User: The target is a lactococcin 972 family bacteriocin: MKIKTLVAAAVVGVAALMPSASQAATAATGGFYWSPDGGAQSASLNDPRSGHCYTLRGTHPPFYAMNATDRTARYYSSAGCSGYRGSVAPGMSGNVTRYVKFG

The starting nanobody is: QVQLVEYGGGSVQAGGYLRLSCVASGSISSFKFLGWYRQAPGKERELVASITSRGATVYADSVKGRFTISRDNAKNTVYLQMNSLKPEDTAVYYCAAGNNNPFSFDYWGQGTQVTVSS

Which site is in play?

Model: It spans the target's strand residues Y33 to S35, Y64, M66, N67 and G91 to S93, and loop residues T29, G30, A40 to S42, A68 and D70. All structures and binding changes here are computed by a model, not measured. Numbering runs sequentially along each chain, without an antibody scheme.

User: The starting nanobody has no reliable pose, so its CDR3 residue F103 has no clear partners. Would F103Y make it better?

Model: Probably not; predicted binding looks worse. The added hydroxyl leaves the pose uncertain, so contacts cannot say why.

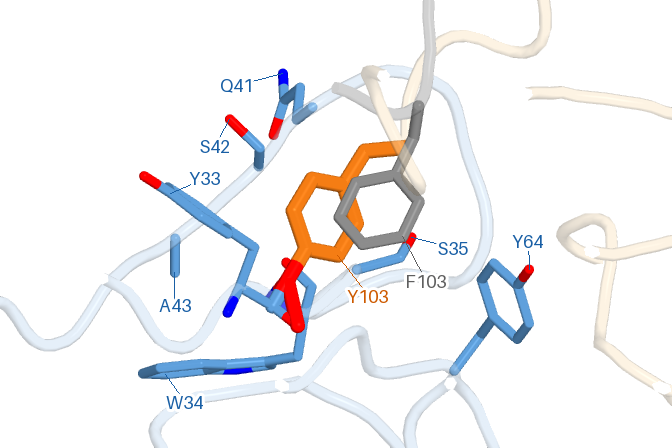
F103Y near target Y33, W34 and Y64, with the old side chain gray, the new one orange and target residues blue. Each close-up shows one of several predicted models, with close polar atoms joined by dashes; the text goes by what most predictions agree on, which may be fewer bonds.

User: V58, in CDR2, also lacks defined contacts. What's the likely effect of V58H?

Model: Likely a loss in binding. The larger, more polar histidine brings no dependable pose to interpret.

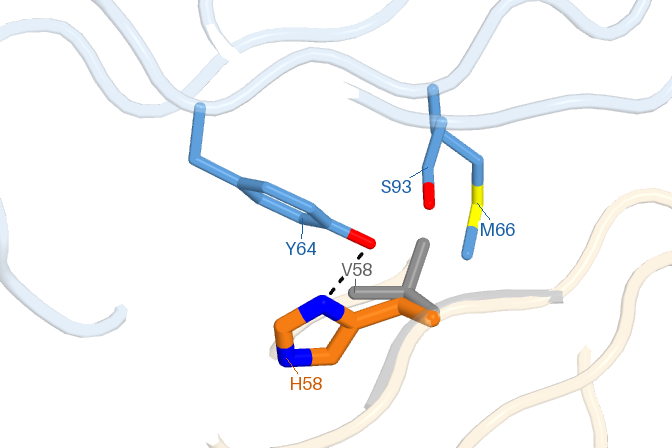
V58H near target Y64, M66 and S93, with the old binder laid onto the new pose.

User: Suppose someone swapped in K32W in CDR1, where the lysine has no settled partner. Would that be an upgrade?

Model: No, a predicted downgrade. Trading a charge for a large aromatic ring leaves the docking unresolved. The starting sequence remains the current lead.

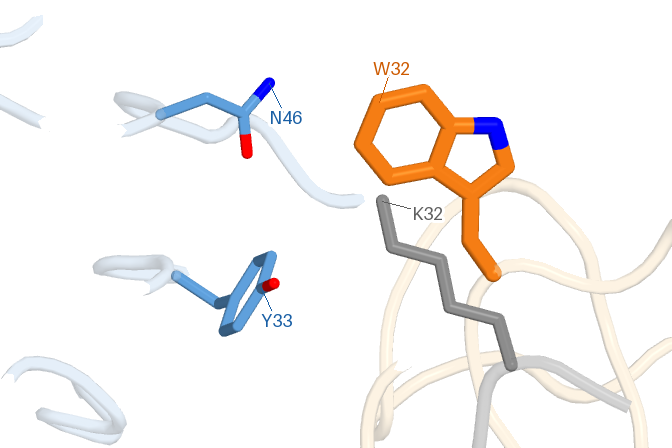
K32W near target Y33 and N46.

User: T52, in CDR2, has no established contacts either. Is T52S likely to be harmful?

Model: No, likely highly beneficial, and this mutant becomes the current lead. A credible pose appears, with S52 just grazing target M66 and A68. Serine contributes little contact itself, so losing threonine's methyl group may let the loop settle against the target.

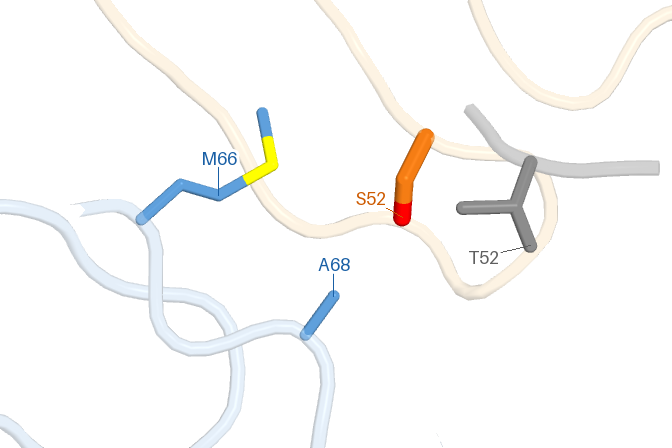
T52S beside target M66 and A68.

User: In CDR3, N101 hydrogen-bonds to target S42 and the backbone of A40. Would N101W improve the binder?

Model: Probably not; the prediction is far worse. The model can no longer place the nanobody reliably. Tryptophan's bulky ring probably cannot reproduce the bonds of a compact amide.

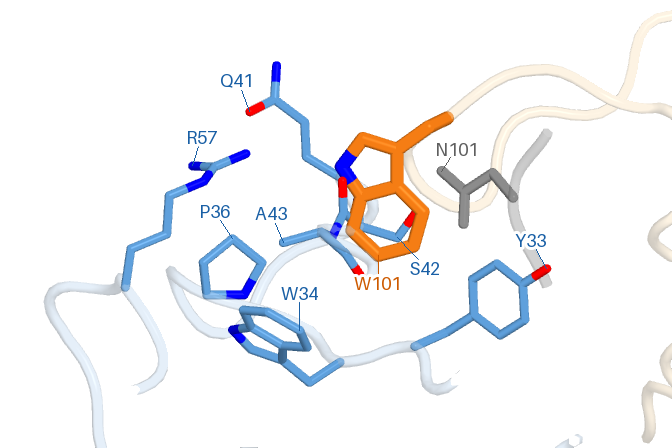
N101W near target Y33, Q41 and S42, laid onto the earlier design's pose.

User: S104, in CDR3, rests against target A40. What's the likely effect of S104D?

Model: Likely a loss in binding. Aspartate keeps that contact, and binder R54 gains one with target T29, so contacts do not explain the drop. A charge beside a nonpolar alanine may be unfavorable.

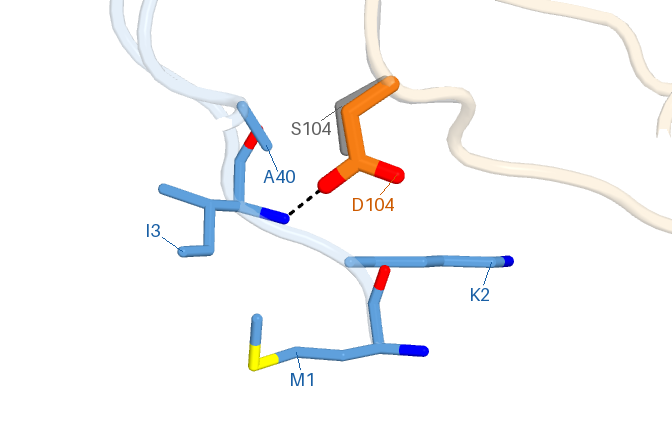
S104D with target A40 and M1 to I3.

User: Suppose that serine against target A40 gave way to glycine. Would S104G be an upgrade?

Model: No, more of a wash in the prediction, so the current lead stays. Glycine only brushes A40. Binder V58 gains contact with target S93, and binder F103 with target Y33 and A65, but binder R54 loses its hydrogen bond to the target's A68 backbone. These shifts may cancel out.

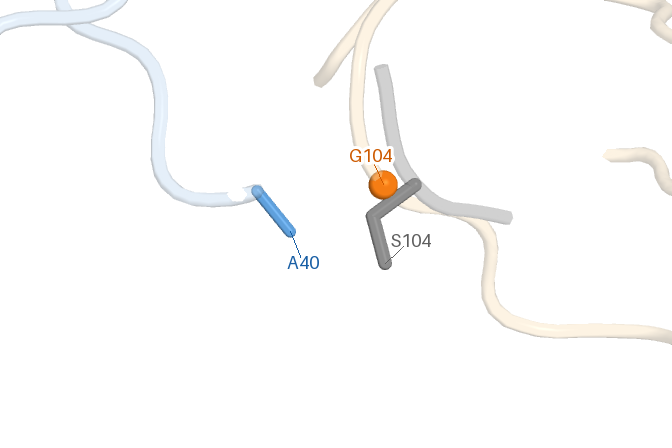
S104G beside target A40.

User: P102, in CDR3, lies against target Y33 and M66. Is P102E likely to be harmful?

Model: Yes, likely very harmful, with no trustworthy pose remaining. Proline stiffens the loop and offers a nonpolar ring to two hydrophobic side chains. Flexible, charged glutamate presumably does neither job.

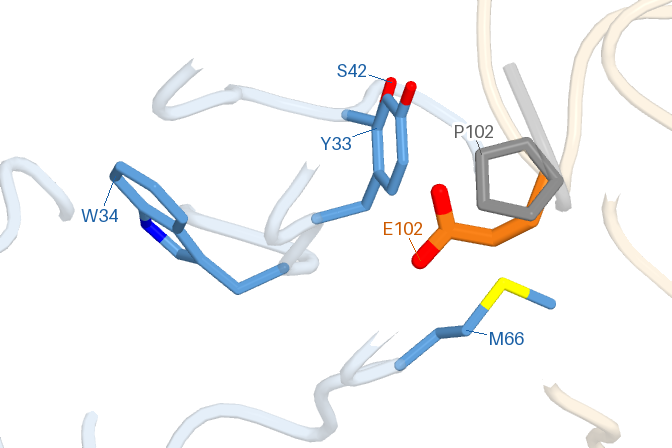
P102E near target Y33 and M66, laid onto the earlier design's pose.

User: S50, in CDR2, makes only glancing contact with target M66. Would S50I make the binder better?

Model: Probably not; predicted binding looks much worse, and the pose becomes uncertain. Isoleucine suits methionine chemically, but there may be no room for its branched side chain.

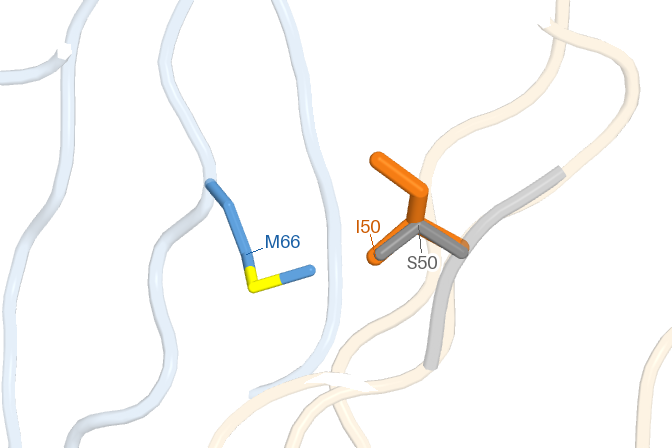
S50I near target M66, laid onto the earlier design's pose.

User: S52 lightly touches target M66 and A68. What's the likely effect of S52L?

Model: Likely a loss in binding. Leucine meets target Y33 and M66, but the pose shifts. Binder L47 gains target M66, and binder V58 gains target A68 and G91. Meanwhile binder A56 leaves target M66 and G91, and binder R54 loses its A68 backbone bond. The extra bulk seems to push CDR2 out of a better arrangement.

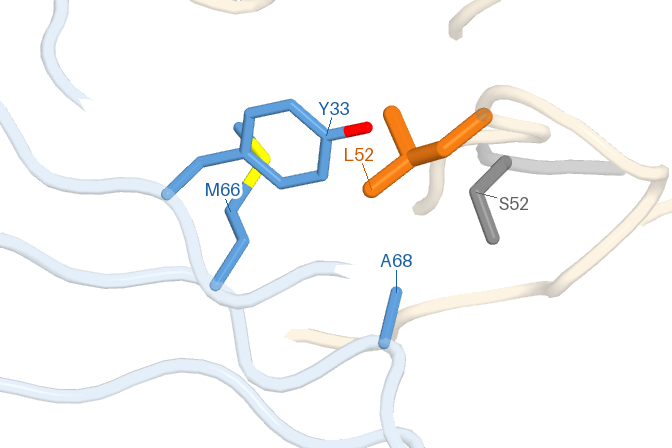
S52L with target Y33, M66 and A68.

User: Y59, in CDR2, hydrogen-bonds through its backbone to target Y64. Suppose someone swapped in Y59G. Would that be an upgrade?

Model: Yes, a predicted upgrade, and it joins T52S in the current lead. The backbone bond survives, while binder V58 gains contact with target S93 and binder F103 with target A40. The bond needs no side chain, and glycine's freedom may help nearby residues fit.

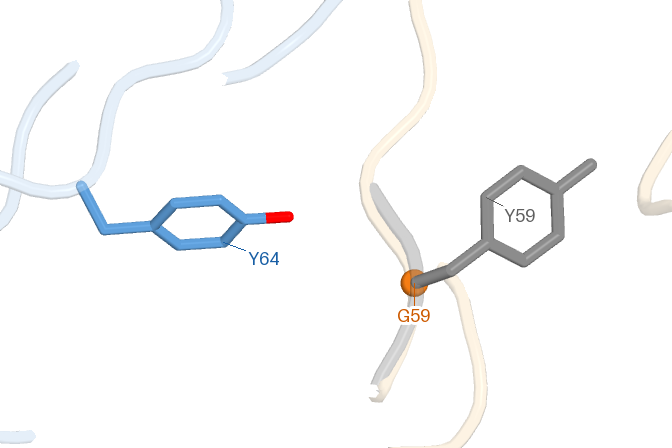
Y59G beside target Y64.

User: N101 now sits against target S42 while hydrogen-bonding to it and the A40 backbone. Is N101M likely to be harmful?

Model: Yes, likely severely so, and the docking turns unreliable. Methionine is slimmer than tryptophan but lacks asparagine's amide, which suggests that the hydrogen bonds matter as well as size.

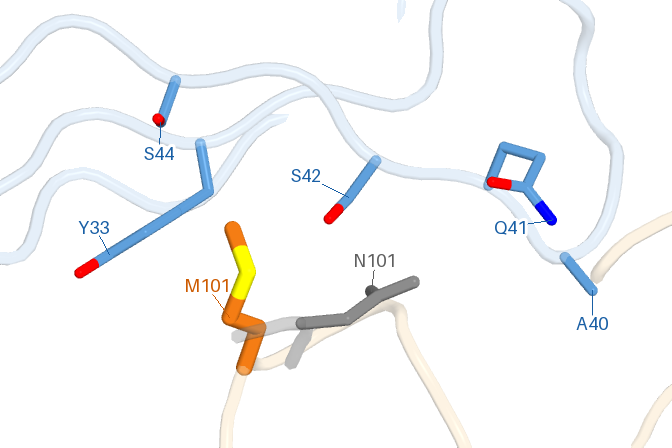
N101M near target A40, Q41 and S42.

User: V58 nestles against target Y64, M66 and S93. Would V58L make the binder better?

Model: Probably, yes; predicted binding improves, and the current lead takes on this change. Leucine keeps Y64 and M66 but gives up S93. Its longer nonpolar side chain may fit that hydrophobic pair better. Polar histidine fared worse here, though in a design with no settled pose.

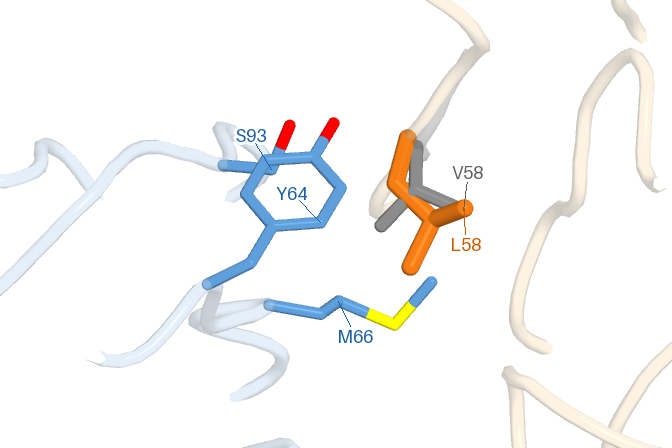
V58L with target Y64, M66 and S93.

User: S52 still just skims target M66 and A68. What's the likely effect of S52R?

Model: Likely a large loss in binding. Arginine hydrogen-bonds to target Y33 and contacts A68, but binder R54 loses both its contact with target T29 and its A68 backbone bond. As with leucine, a larger residue seems to cost its neighbors more than it adds.

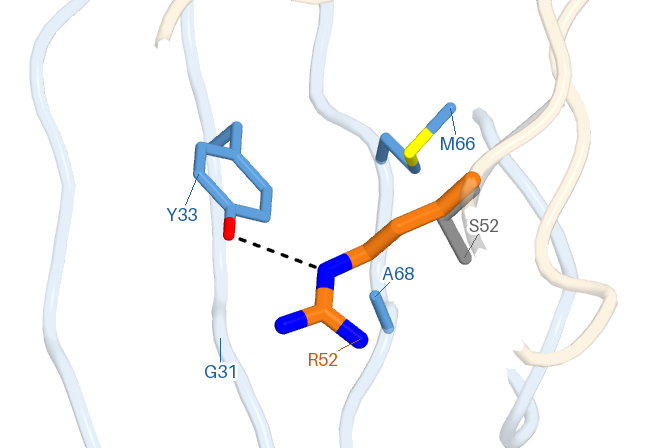
S52R with target G31, Y33, M66 and A68.

User: Suppose someone swapped in S50I with Y59G and V58L present, the serine still grazing target M66. Would that be an upgrade?

Model: No, a steep predicted downgrade, again without a dependable pose. The same result in both backgrounds supports the idea that space here is tight.

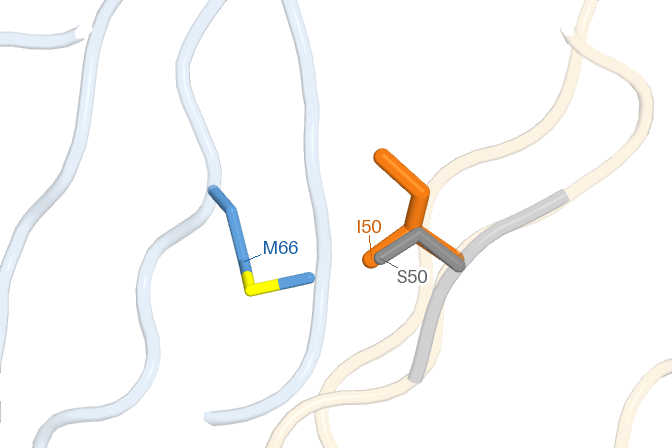
S50I in this background near target M66, laid onto the earlier design's pose.

User: N101 retains its hydrogen bonds to target S42 and the A40 backbone. Is N101R likely to be harmful?

Model: Yes, likely very harmful, and the model loses confidence in the pose. Arginine can donate hydrogen bonds, but it is long and charged. Together with tryptophan and methionine, it suggests that this spot needs both a short reach and polar groups.

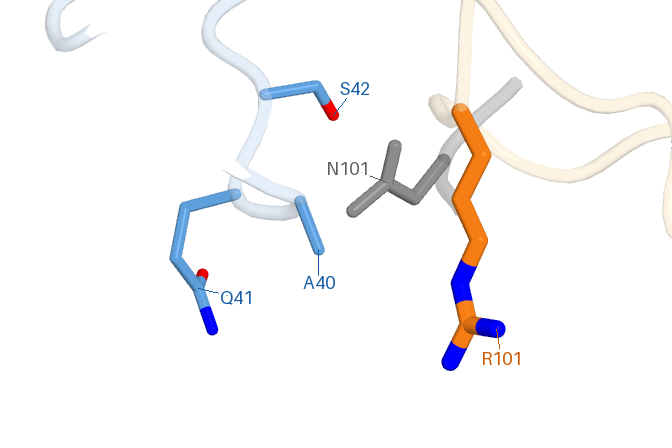
N101R near target A40, Q41 and S42.

User: Which design comes out best overall?

Model: The one carrying T52S, Y59G and V58L, which has a confidently modelled interface and is predicted to bind far better than the start: QVQLVEYGGGSVQAGGYLRLSCVASGSISSFKFLGWYRQAPGKERELVASISSRGATLGADSVKGRFTISRDNAKNTVYLQMNSLKPEDTAVYYCAAGNNNPFSFDYWGQGTQVTVSS

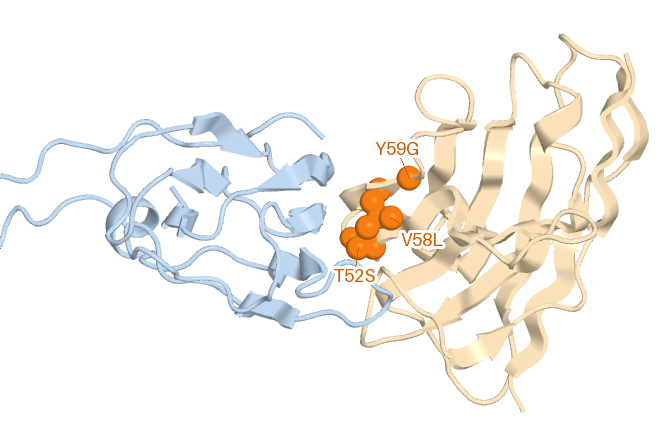
The final complex, with the target pale blue, the binder pale orange and side chains that differ from the start as orange spheres.

User: What does this target want from a binder?

Model: The predictions favor nonpolar contact with target Y33, Y64 and M66, flanked by hydrogen bonds. In CDR2, L58 covers target Y64 and M66, and A56 meets target M66, A68 and G91. The binder's backbone bonds to target G91 and S93 through T57, and to target Y64 through G59, where glycine is preferred to tyrosine. Binder R54 touches target T29 and bonds to the A68 backbone.

In CDR3, the predictions favor asparagine at 101 for target A40 and S42, and proline at 102 for target Y33 and M66. Binder F103 spreads across target W34, S35, A40, S42 and Y64, while CDR1's F33 meets target Y33. Serine and glycine serve about equally at binder position 104.

They also favor keeping binder positions 50 and 52 as small serines. The things to avoid are bulk at those two positions, longer side chains at 101, and negative charge at 102 or 104.